Fitting a nanobody to the helical face of DA05R1

The binding site on the designed protein DA05R1 mixes greasy side chains with lysines, arginines and glutamates along its helices. A binder has to cover the nonpolar parts without stranding the neighbouring charges away from water or a partner. All structures here were predicted, and each outcome came from comparing modelled interfaces rather than from measurement.

Target sequence: ADENIAKFEKAYKKAEELNQGELMGRALYNIGLEKNKMGKAREAAEYFFRAAIVFYKEHDTDGLRRAAKSLKEAITAIPEEEGRKEAKEMAKKAEEWLQAEQNN

Starting nanobody: QVQLQESGGGLVQPGGSLRLSCAASGRSISDEPVSWFRQAPGKEREFVATAFPGSSSGFYADSVQGRFTVSRDNAKNTVYLQMNSLKPEDTAVYYCAIYAYDSGGNFRVYWGQGTQVTVSS

Structure prediction before any mutation:
Amino acid sequence: ADENIAKFEKAYKKAEELNQGELMGRALYNIGLEKNKMGKAREAAEYFFRAAIVFYKEHDTDGLRRAAKSLKEAITAIPEEEGRKEAKEMAKKAEEWLQAEQNN
Amino acid sequence: QVQLQESGGGLVQPGGSLRLSCAASGRSISDEPVSWFRQAPGKEREFVATAFPGSSSGFYADSVQGRFTVSRDNAKNTVYLQMNSLKPEDTAVYYCAIYAYDSGGNFRVYWGQGTQVTVSS
């Protein structure tokens, strides 16, 4: 898990250097998945939301849909005292972006 | 085309406060998600917070939740990071960033130059 995260972090940096937004978003999303496997739901939500931002700005509707879904699923595992309410705001924002992309 | 400039960093004692500014030129950021990152010496750049577009709400990394707050002043094309209850662990260069296409149609991350925050007793 930690080894995979380091690999995806390197992939993110390279994608950023090369202006490859789709790969940037996918790297962030994959880190989110690894954080979820580790039981770090709050951190997973952070990465899913960061991926959603990239996918939204890239106009990658499939990526955005995936990130928004995974974000909503991760929220259920966030303890209320650890920012579940704030994570719900992230999910609501990601869903708004998804709706805007689908209506285009 | 878009340029971001952070300001407001400095030296502060533990428990103190600072407000960072991320001023944009060349494009309106009022409808942009604006993210804050930081990089401490010898460490990887890490996520701090995102200011949601069109809102006073934001999302925060667990390490800063409850201590840091984002806000916007759209008339000044600026996003702020209010940092309260600062700890030595918050020492870093702080950057703001947005994602946007450049004039050639290339997807880019636009970074500011950074502002140093040092929390030391």

Residues are numbered sequentially along each chain, not by an antibody scheme. Changes are always in the nanobody, and target residues are labelled as such. Each trial was compared with the working design, the best one up to that point.

Trial 1 was P33K+R108S. In CDR1, P33 rested on target I53 and W97, while R108 in CDR3 touched target N19. Modelling placed the pair far below the working design, with no reliable binding pose. A charged lysine probably suited that nonpolar patch poorly, though either change could have been responsible.

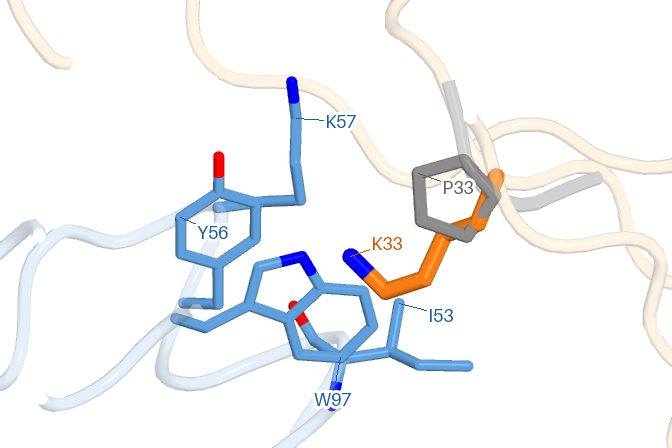
P33K overlaid on the earlier pose near target I53 and W97, with the old side chain gray, the new one orange and target residues blue. In every panel, a dashed line is a polar contact in that particular model; the description keeps to bonds found in a majority of the models.

Trial 2 was D31N+Y99R+Y101F. D31 had no steady contact. In CDR3, Y99 hydrogen-bonded to target Y12 and lay against target M24, I53, V54 and K57, while Y101 hydrogen-bonded to target E58. The predicted interaction was severely undermined, and no convincing complex emerged. Possible causes included a charge on a greasy patch and the loss of both tyrosine hydroxyls.

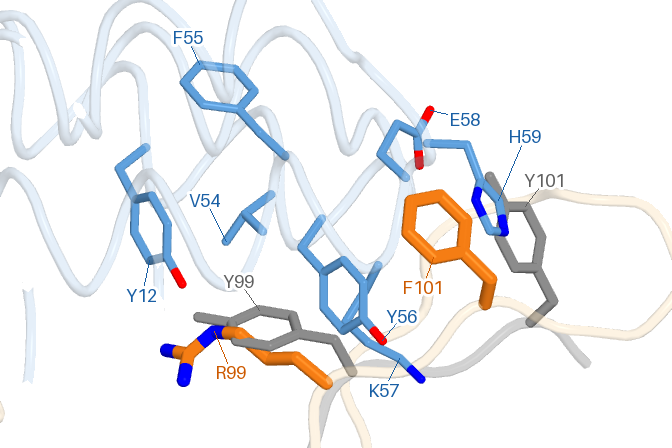
Y99R and Y101F overlaid on the earlier pose near target Y12, V54, K57 and E58.

Trial 3 was F107Y. This CDR3 phenylalanine sat against target G21, M24, V54, K57 and E58. The change weakened predicted binding greatly and left the pose uncertain. Tyrosine adds only a hydroxyl, which may have lacked room or a partner there.

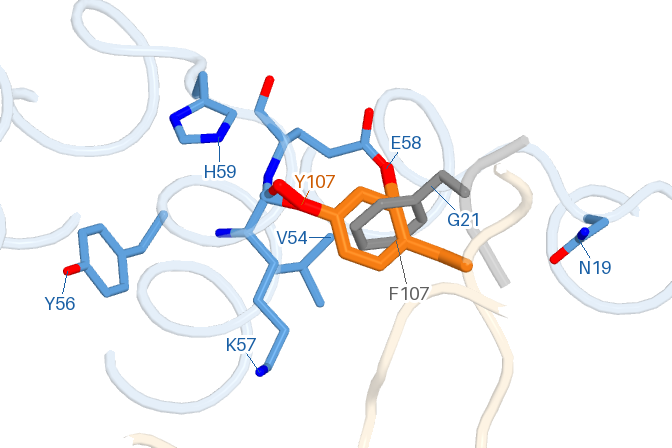
F107Y beside target G21, V54, K57 and E58.

Trial 4 was G58N+Y99D. G58 in CDR2 grazed target E89, and Y99 lay on the patch around target M24 and V54. With both applied, contact was expected to weaken sharply, and the model found no dependable pose. Aspartate is short and costly to bury, although losing the flexible glycine may also have mattered.

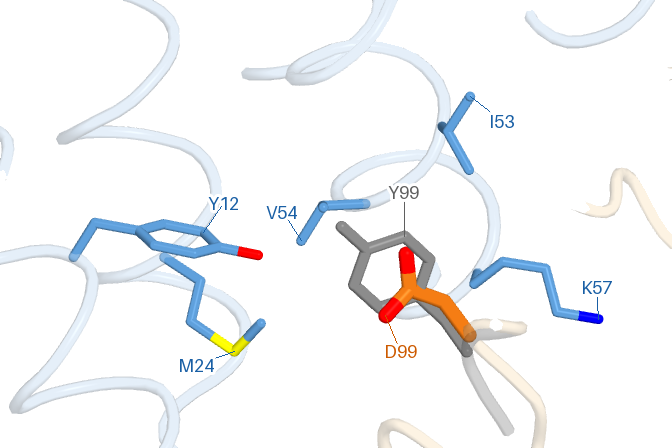
Y99D overlaid on the earlier pose near target Y12, M24, I53 and V54.

Trial 5 was F52R, in CDR2, where the ring leaned on target F49, E89, M90 and K93. In silico it looked like a major downgrade, without a credible pose. Arginine probably brought unwelcome charge to a nonpolar surface beside a lysine.

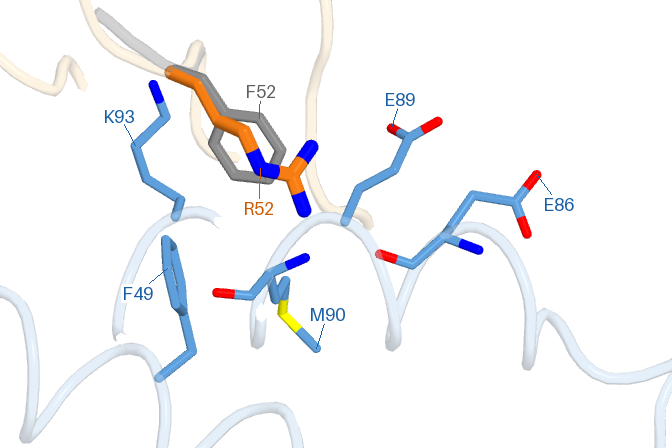
F52R overlaid on the earlier pose near target F49, E89, M90 and K93.

Trial 6 was P33F+Y101F, replacing the proline on target I53 and W97 and the tyrosine bonded to target E58. The prediction put it below the working design. F33 reached target F49 and K93 as well, but F101 only leaned on target K57, its hydrogen bonds gone. Binder S57 gained a bond to target E89, while binder T50, P53 and Y99 each lost packing. The larger ring may have displaced its neighbours.

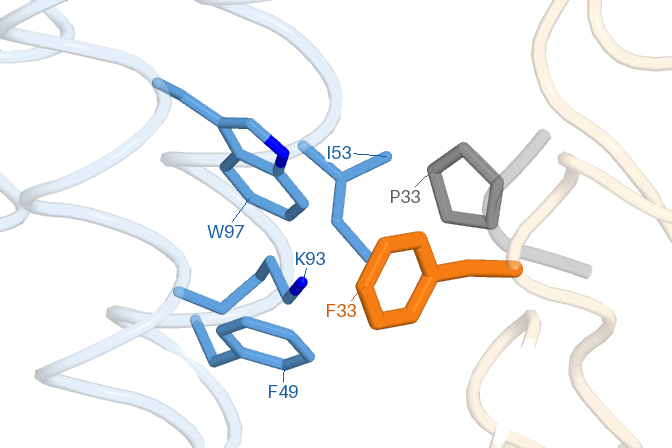
P33F among target F49, I53, K93 and W97.

Trial 7 was F59Q+V109T. F59 in CDR2 covered target R42, E46, E86 and M90, and V109 in CDR3 touched target E16 and M24. The modelled interaction was reinforced, and this became the working design. Q59 hydrogen-bonded to the backbone of target E46 and rested on target F49 and M90. T109, similar in shape to valine, offered a hydroxyl to target E16, and binder P53 gained a backbone bond to target K93. These bonds plausibly outweighed some lost packing, but neither change was tested alone.

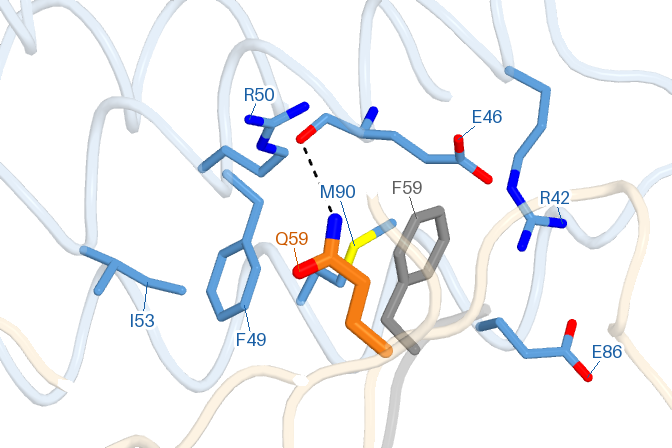
F59Q near target R42, E46, F49 and M90.

Trial 8 was F52S+S57T. F52 now lay on target F49, M90 and K93, and S57 in CDR2 brushed target E89. Together the changes weakened computed binding drastically, leaving no trustworthy pose. Serine was probably too small to cover the patch, though the threonine may have contributed.

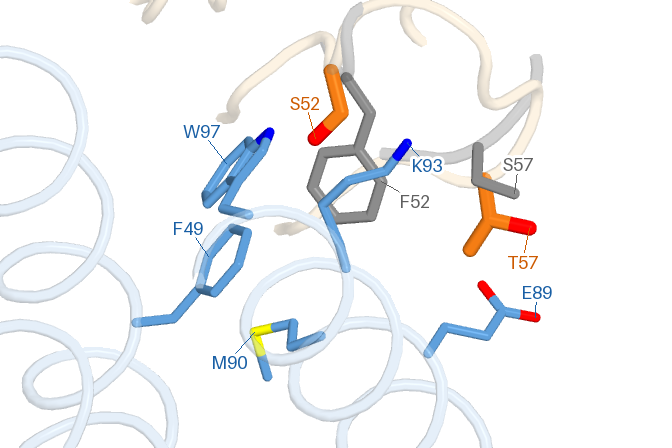
F52S and S57T overlaid on the earlier pose near target F49, E89, M90 and K93.

Trial 9 was F107L, at the ring spanning target G21, M24, V54, K57 and E58. Contact was predicted to weaken greatly, and the nanobody had no clear placement. Leucine kept the nonpolar character, so the lost reach may have mattered in this background.

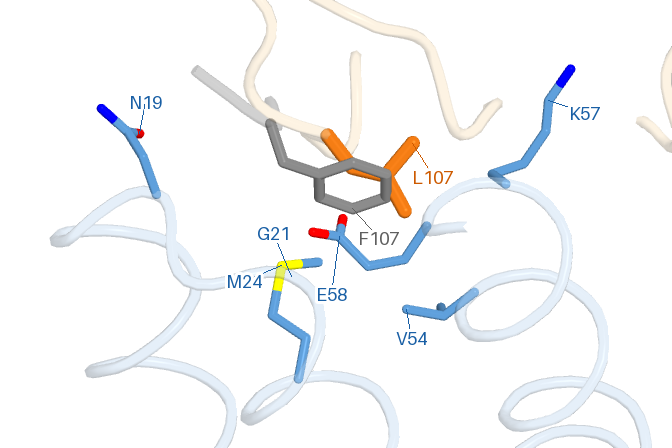
F107L near target G21, M24, V54, K57 and E58.

Trial 10 was P53T. This CDR2 proline rested on target W97, its backbone bonded to target K93. The variant looked far poorer computationally and gave no settled pose. Proline may have both held the loop in shape and fitted the tryptophan face.

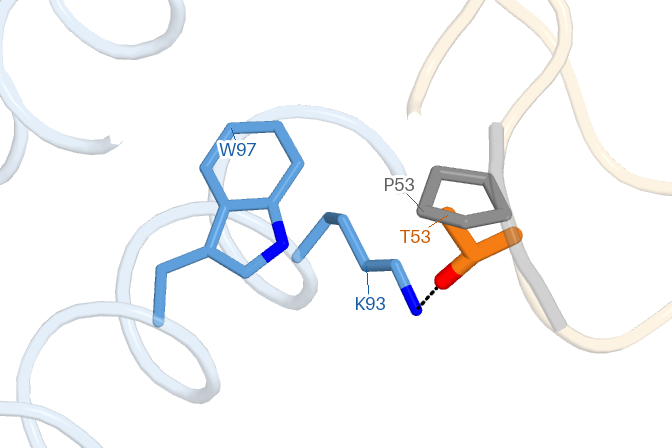
P53T beside target K93 and W97.

Trial 11 revisited F107Y on the updated working design, where the ring's contacts were as before. It ranked far lower in the prediction, again without a reliable pose. The changes at 59 and 109 had apparently done nothing to accommodate the hydroxyl.

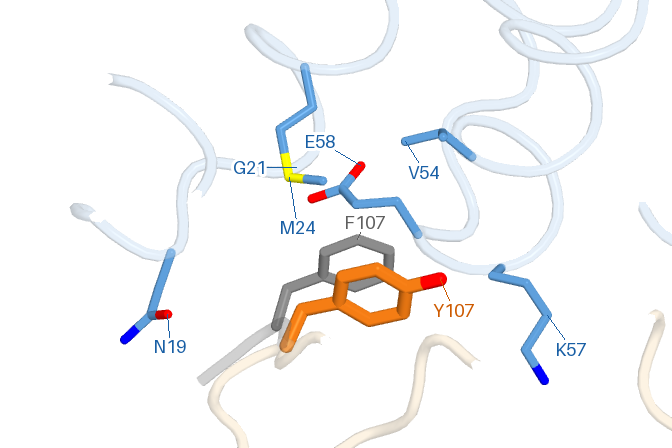
F107Y overlaid on the earlier pose near target G21, M24, V54 and E58.

Trial 12 was F52M, at the ring touching target F49, M90 and K93. The change reinforced the predicted interaction and was carried forward. M52 kept target F49 and K93 but gave up target M90, and an unfavourable approach between binder D62 and target E46 disappeared. Unlike arginine or serine, methionine is both long and nonpolar, and its flexibility may have let the loop settle better.

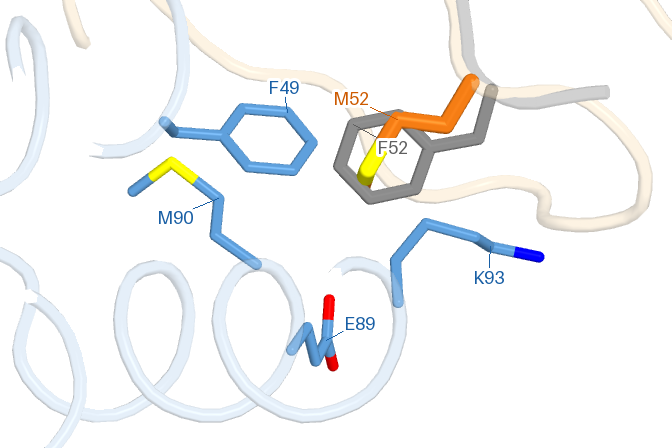
F52M near target F49, E89, M90 and K93.

Trial 13 was S57G+Y99F+Y101L. S57, Y99 and Y101 hydrogen-bonded to target E89, Y12 and E58, respectively. Predicted binding weakened severely, with no convincing pose. Three hydroxyls vanished at once, a likely cost that could not be pinned on any one.

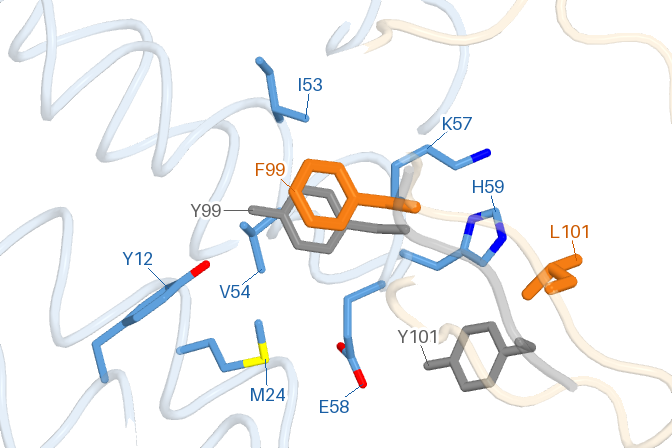
Y99F and Y101L overlaid on the earlier pose near target Y12, V54, K57 and E58.

Trial 14 was Y99T+F107R+R108L. Y99 and F107 shared target M24, V54 and K57, while R108 only skimmed target N19. Contact was expected to fall away sharply, and no dependable complex formed in the model. Swapping both rings for polar groups probably left their shared patch poorly covered.

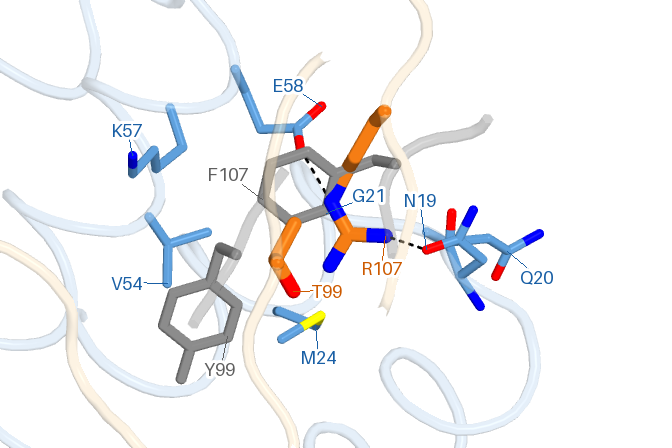
F107R and Y99T near target M24, V54, K57 and E58.

Trial 15 was Q59F+G104S+F107L. Q59 bonded to the backbone of target E46 and touched target F49 and M90, G104 in CDR3 had no steady contact, and F107 reached from target G21 to E58. In silico this looked like an upgrade, and it became the working design. F59 spread over target R42, E46, E86, A87 and M90, S104 stayed clear of the target, and L107 kept target V54, K57 and E58. Binder Y101 now bonded to the backbone of target K57, while the bond from binder P53 to target K93 was lost. F107L alone had fared badly in trial 9, so its effect seemed to depend on context. The restored ring may have compensated, but no single change could be credited.

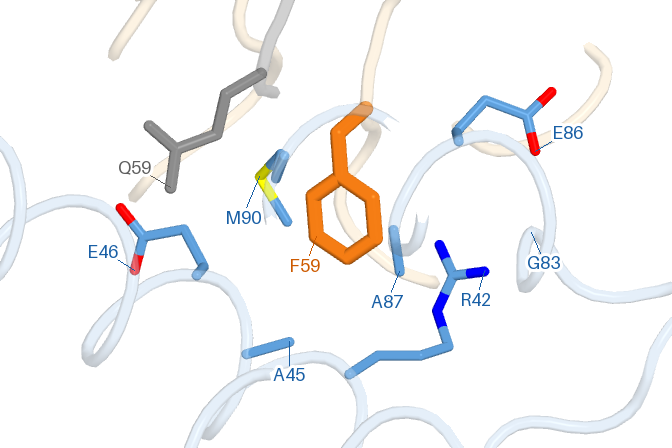
Q59F among target R42, E46, E86, A87 and M90.

Trial 16 was Y99H+Y101N+T109I. Y99 still bonded to target Y12 and covered its nonpolar patch, Y101 held target K57, and T109 bonded to target Y12 and E16. Modelling placed the variant far below the working design. H99 kept its hydrogen bond but lost target M24 and I53, N101 made no steady contact, and I109 retained only a backbone bond to target E16. Smaller side chains and a missing hydroxyl probably cost both coverage and polar pairing.

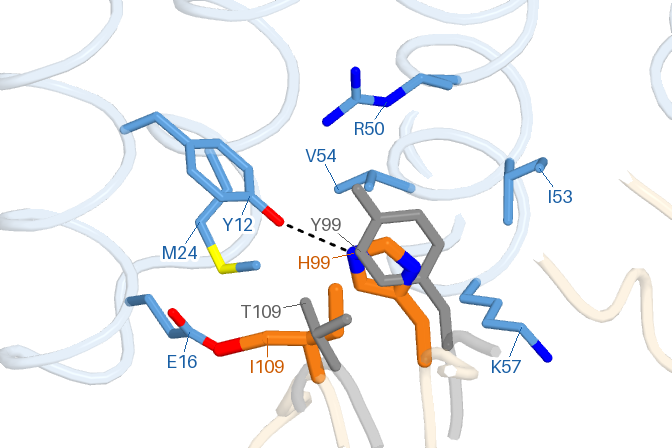
Y99H and T109I near target Y12, E16, M24 and I53.

Trial 17 was N106E, in CDR3, where the asparagine lay against target N19. The computed interaction was badly undermined. E106 had no steady contact, and binder Y99 lost target Y12 and I53 while bonding to target E58. A new salt bridge from binder R45 to target E16 did not make up for it. The added charge may have shifted the loop, although the contacts did not show how.

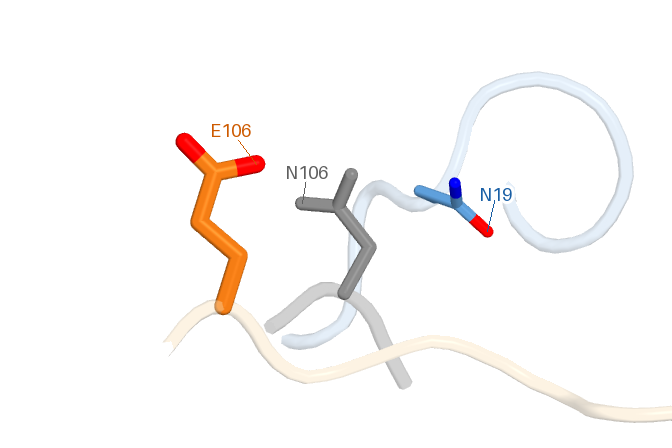
N106E beside target N19.

Trial 18 was R108P. By now R108 hydrogen-bonded to target N19 and the backbone of target E16. The change greatly weakened predicted binding and left no credible pose. Proline cannot donate hydrogen bonds and may also have distorted CDR3.

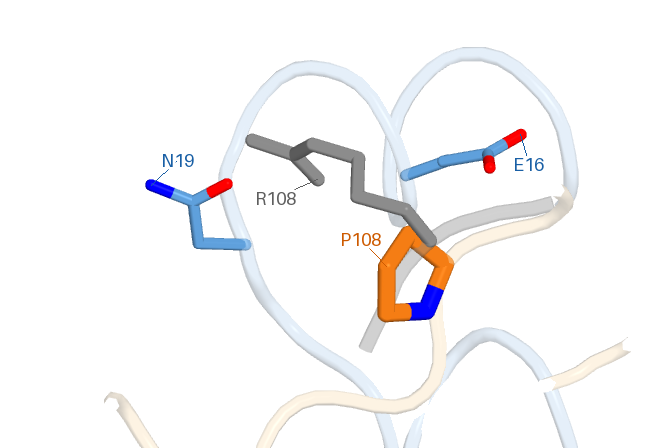
R108P overlaid on the earlier pose near target E16 and N19.

Trial 19 was T50Y+S57H+F59Q, all in CDR2. T50 grazed target F49, S57 touched target E89, and F59 covered the patch from target R42 to M90. Contact was expected to weaken markedly, and the pose was uncertain. Glutamine at 59 had been tolerated earlier, which suggested crowding by the two larger replacements without proving it.

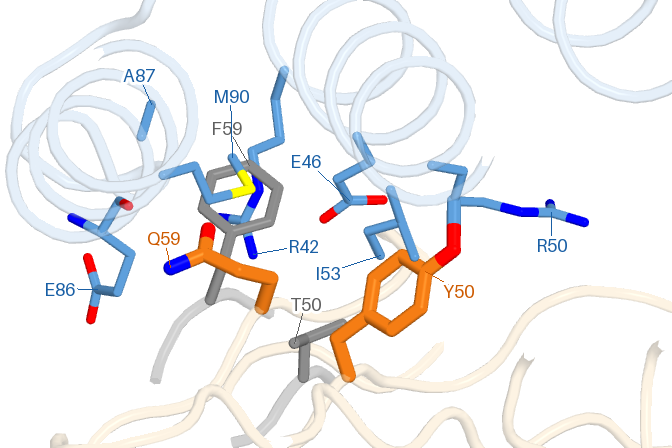
F59Q and T50Y near target R42, E46, R50 and M90.

The best design overall came from trial 15 and differed from the start by F52M+G104S+F107L+V109T. It was predicted to bind far better than the starting nanobody, with a confidently modelled interface.

Final nanobody: QVQLQESGGGLVQPGGSLRLSCAASGRSISDEPVSWFRQAPGKEREFVATAMPGSSSGFYADSVQGRFTVSRDNAKNTVYLQMNSLKPEDTAVYYCAIYAYDSSGNLRTYWGQGTQVTVSS

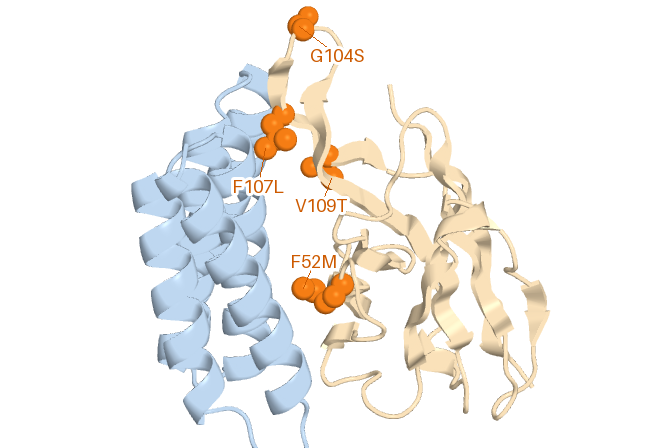
The final complex, with the target pale blue, the nanobody pale orange and the side chains that differ from the start as orange spheres.

For this target, the predictions favoured nonpolar cover edged with hydrogen bonds. In CDR3, that meant Y99 over target M24, I53 and V54 with its hydroxyl on target Y12, and Y101 at target K57. Position 107 suited phenylalanine or, in the right background, leucine. N106, R108 and T109 supplied polar groups around target E16 and N19. Elsewhere, the predictions favoured prolines at 33 and 53, flexible nonpolar methionine at 52 against target F49, and phenylalanine at 59 over target M90, with glutamine workable in some combinations. Binder E32 paired with target K57, and framework Y60, D62 and Q65 held target R42, though these were never varied.

The predictions disfavoured arginine at 52, threonine at 53, glutamate at 106, tyrosine at 107 and proline at 108. Every variant replacing P33, Y99 or Y101 also ranked lower, but always alongside other changes, so their individual importance remained an inference.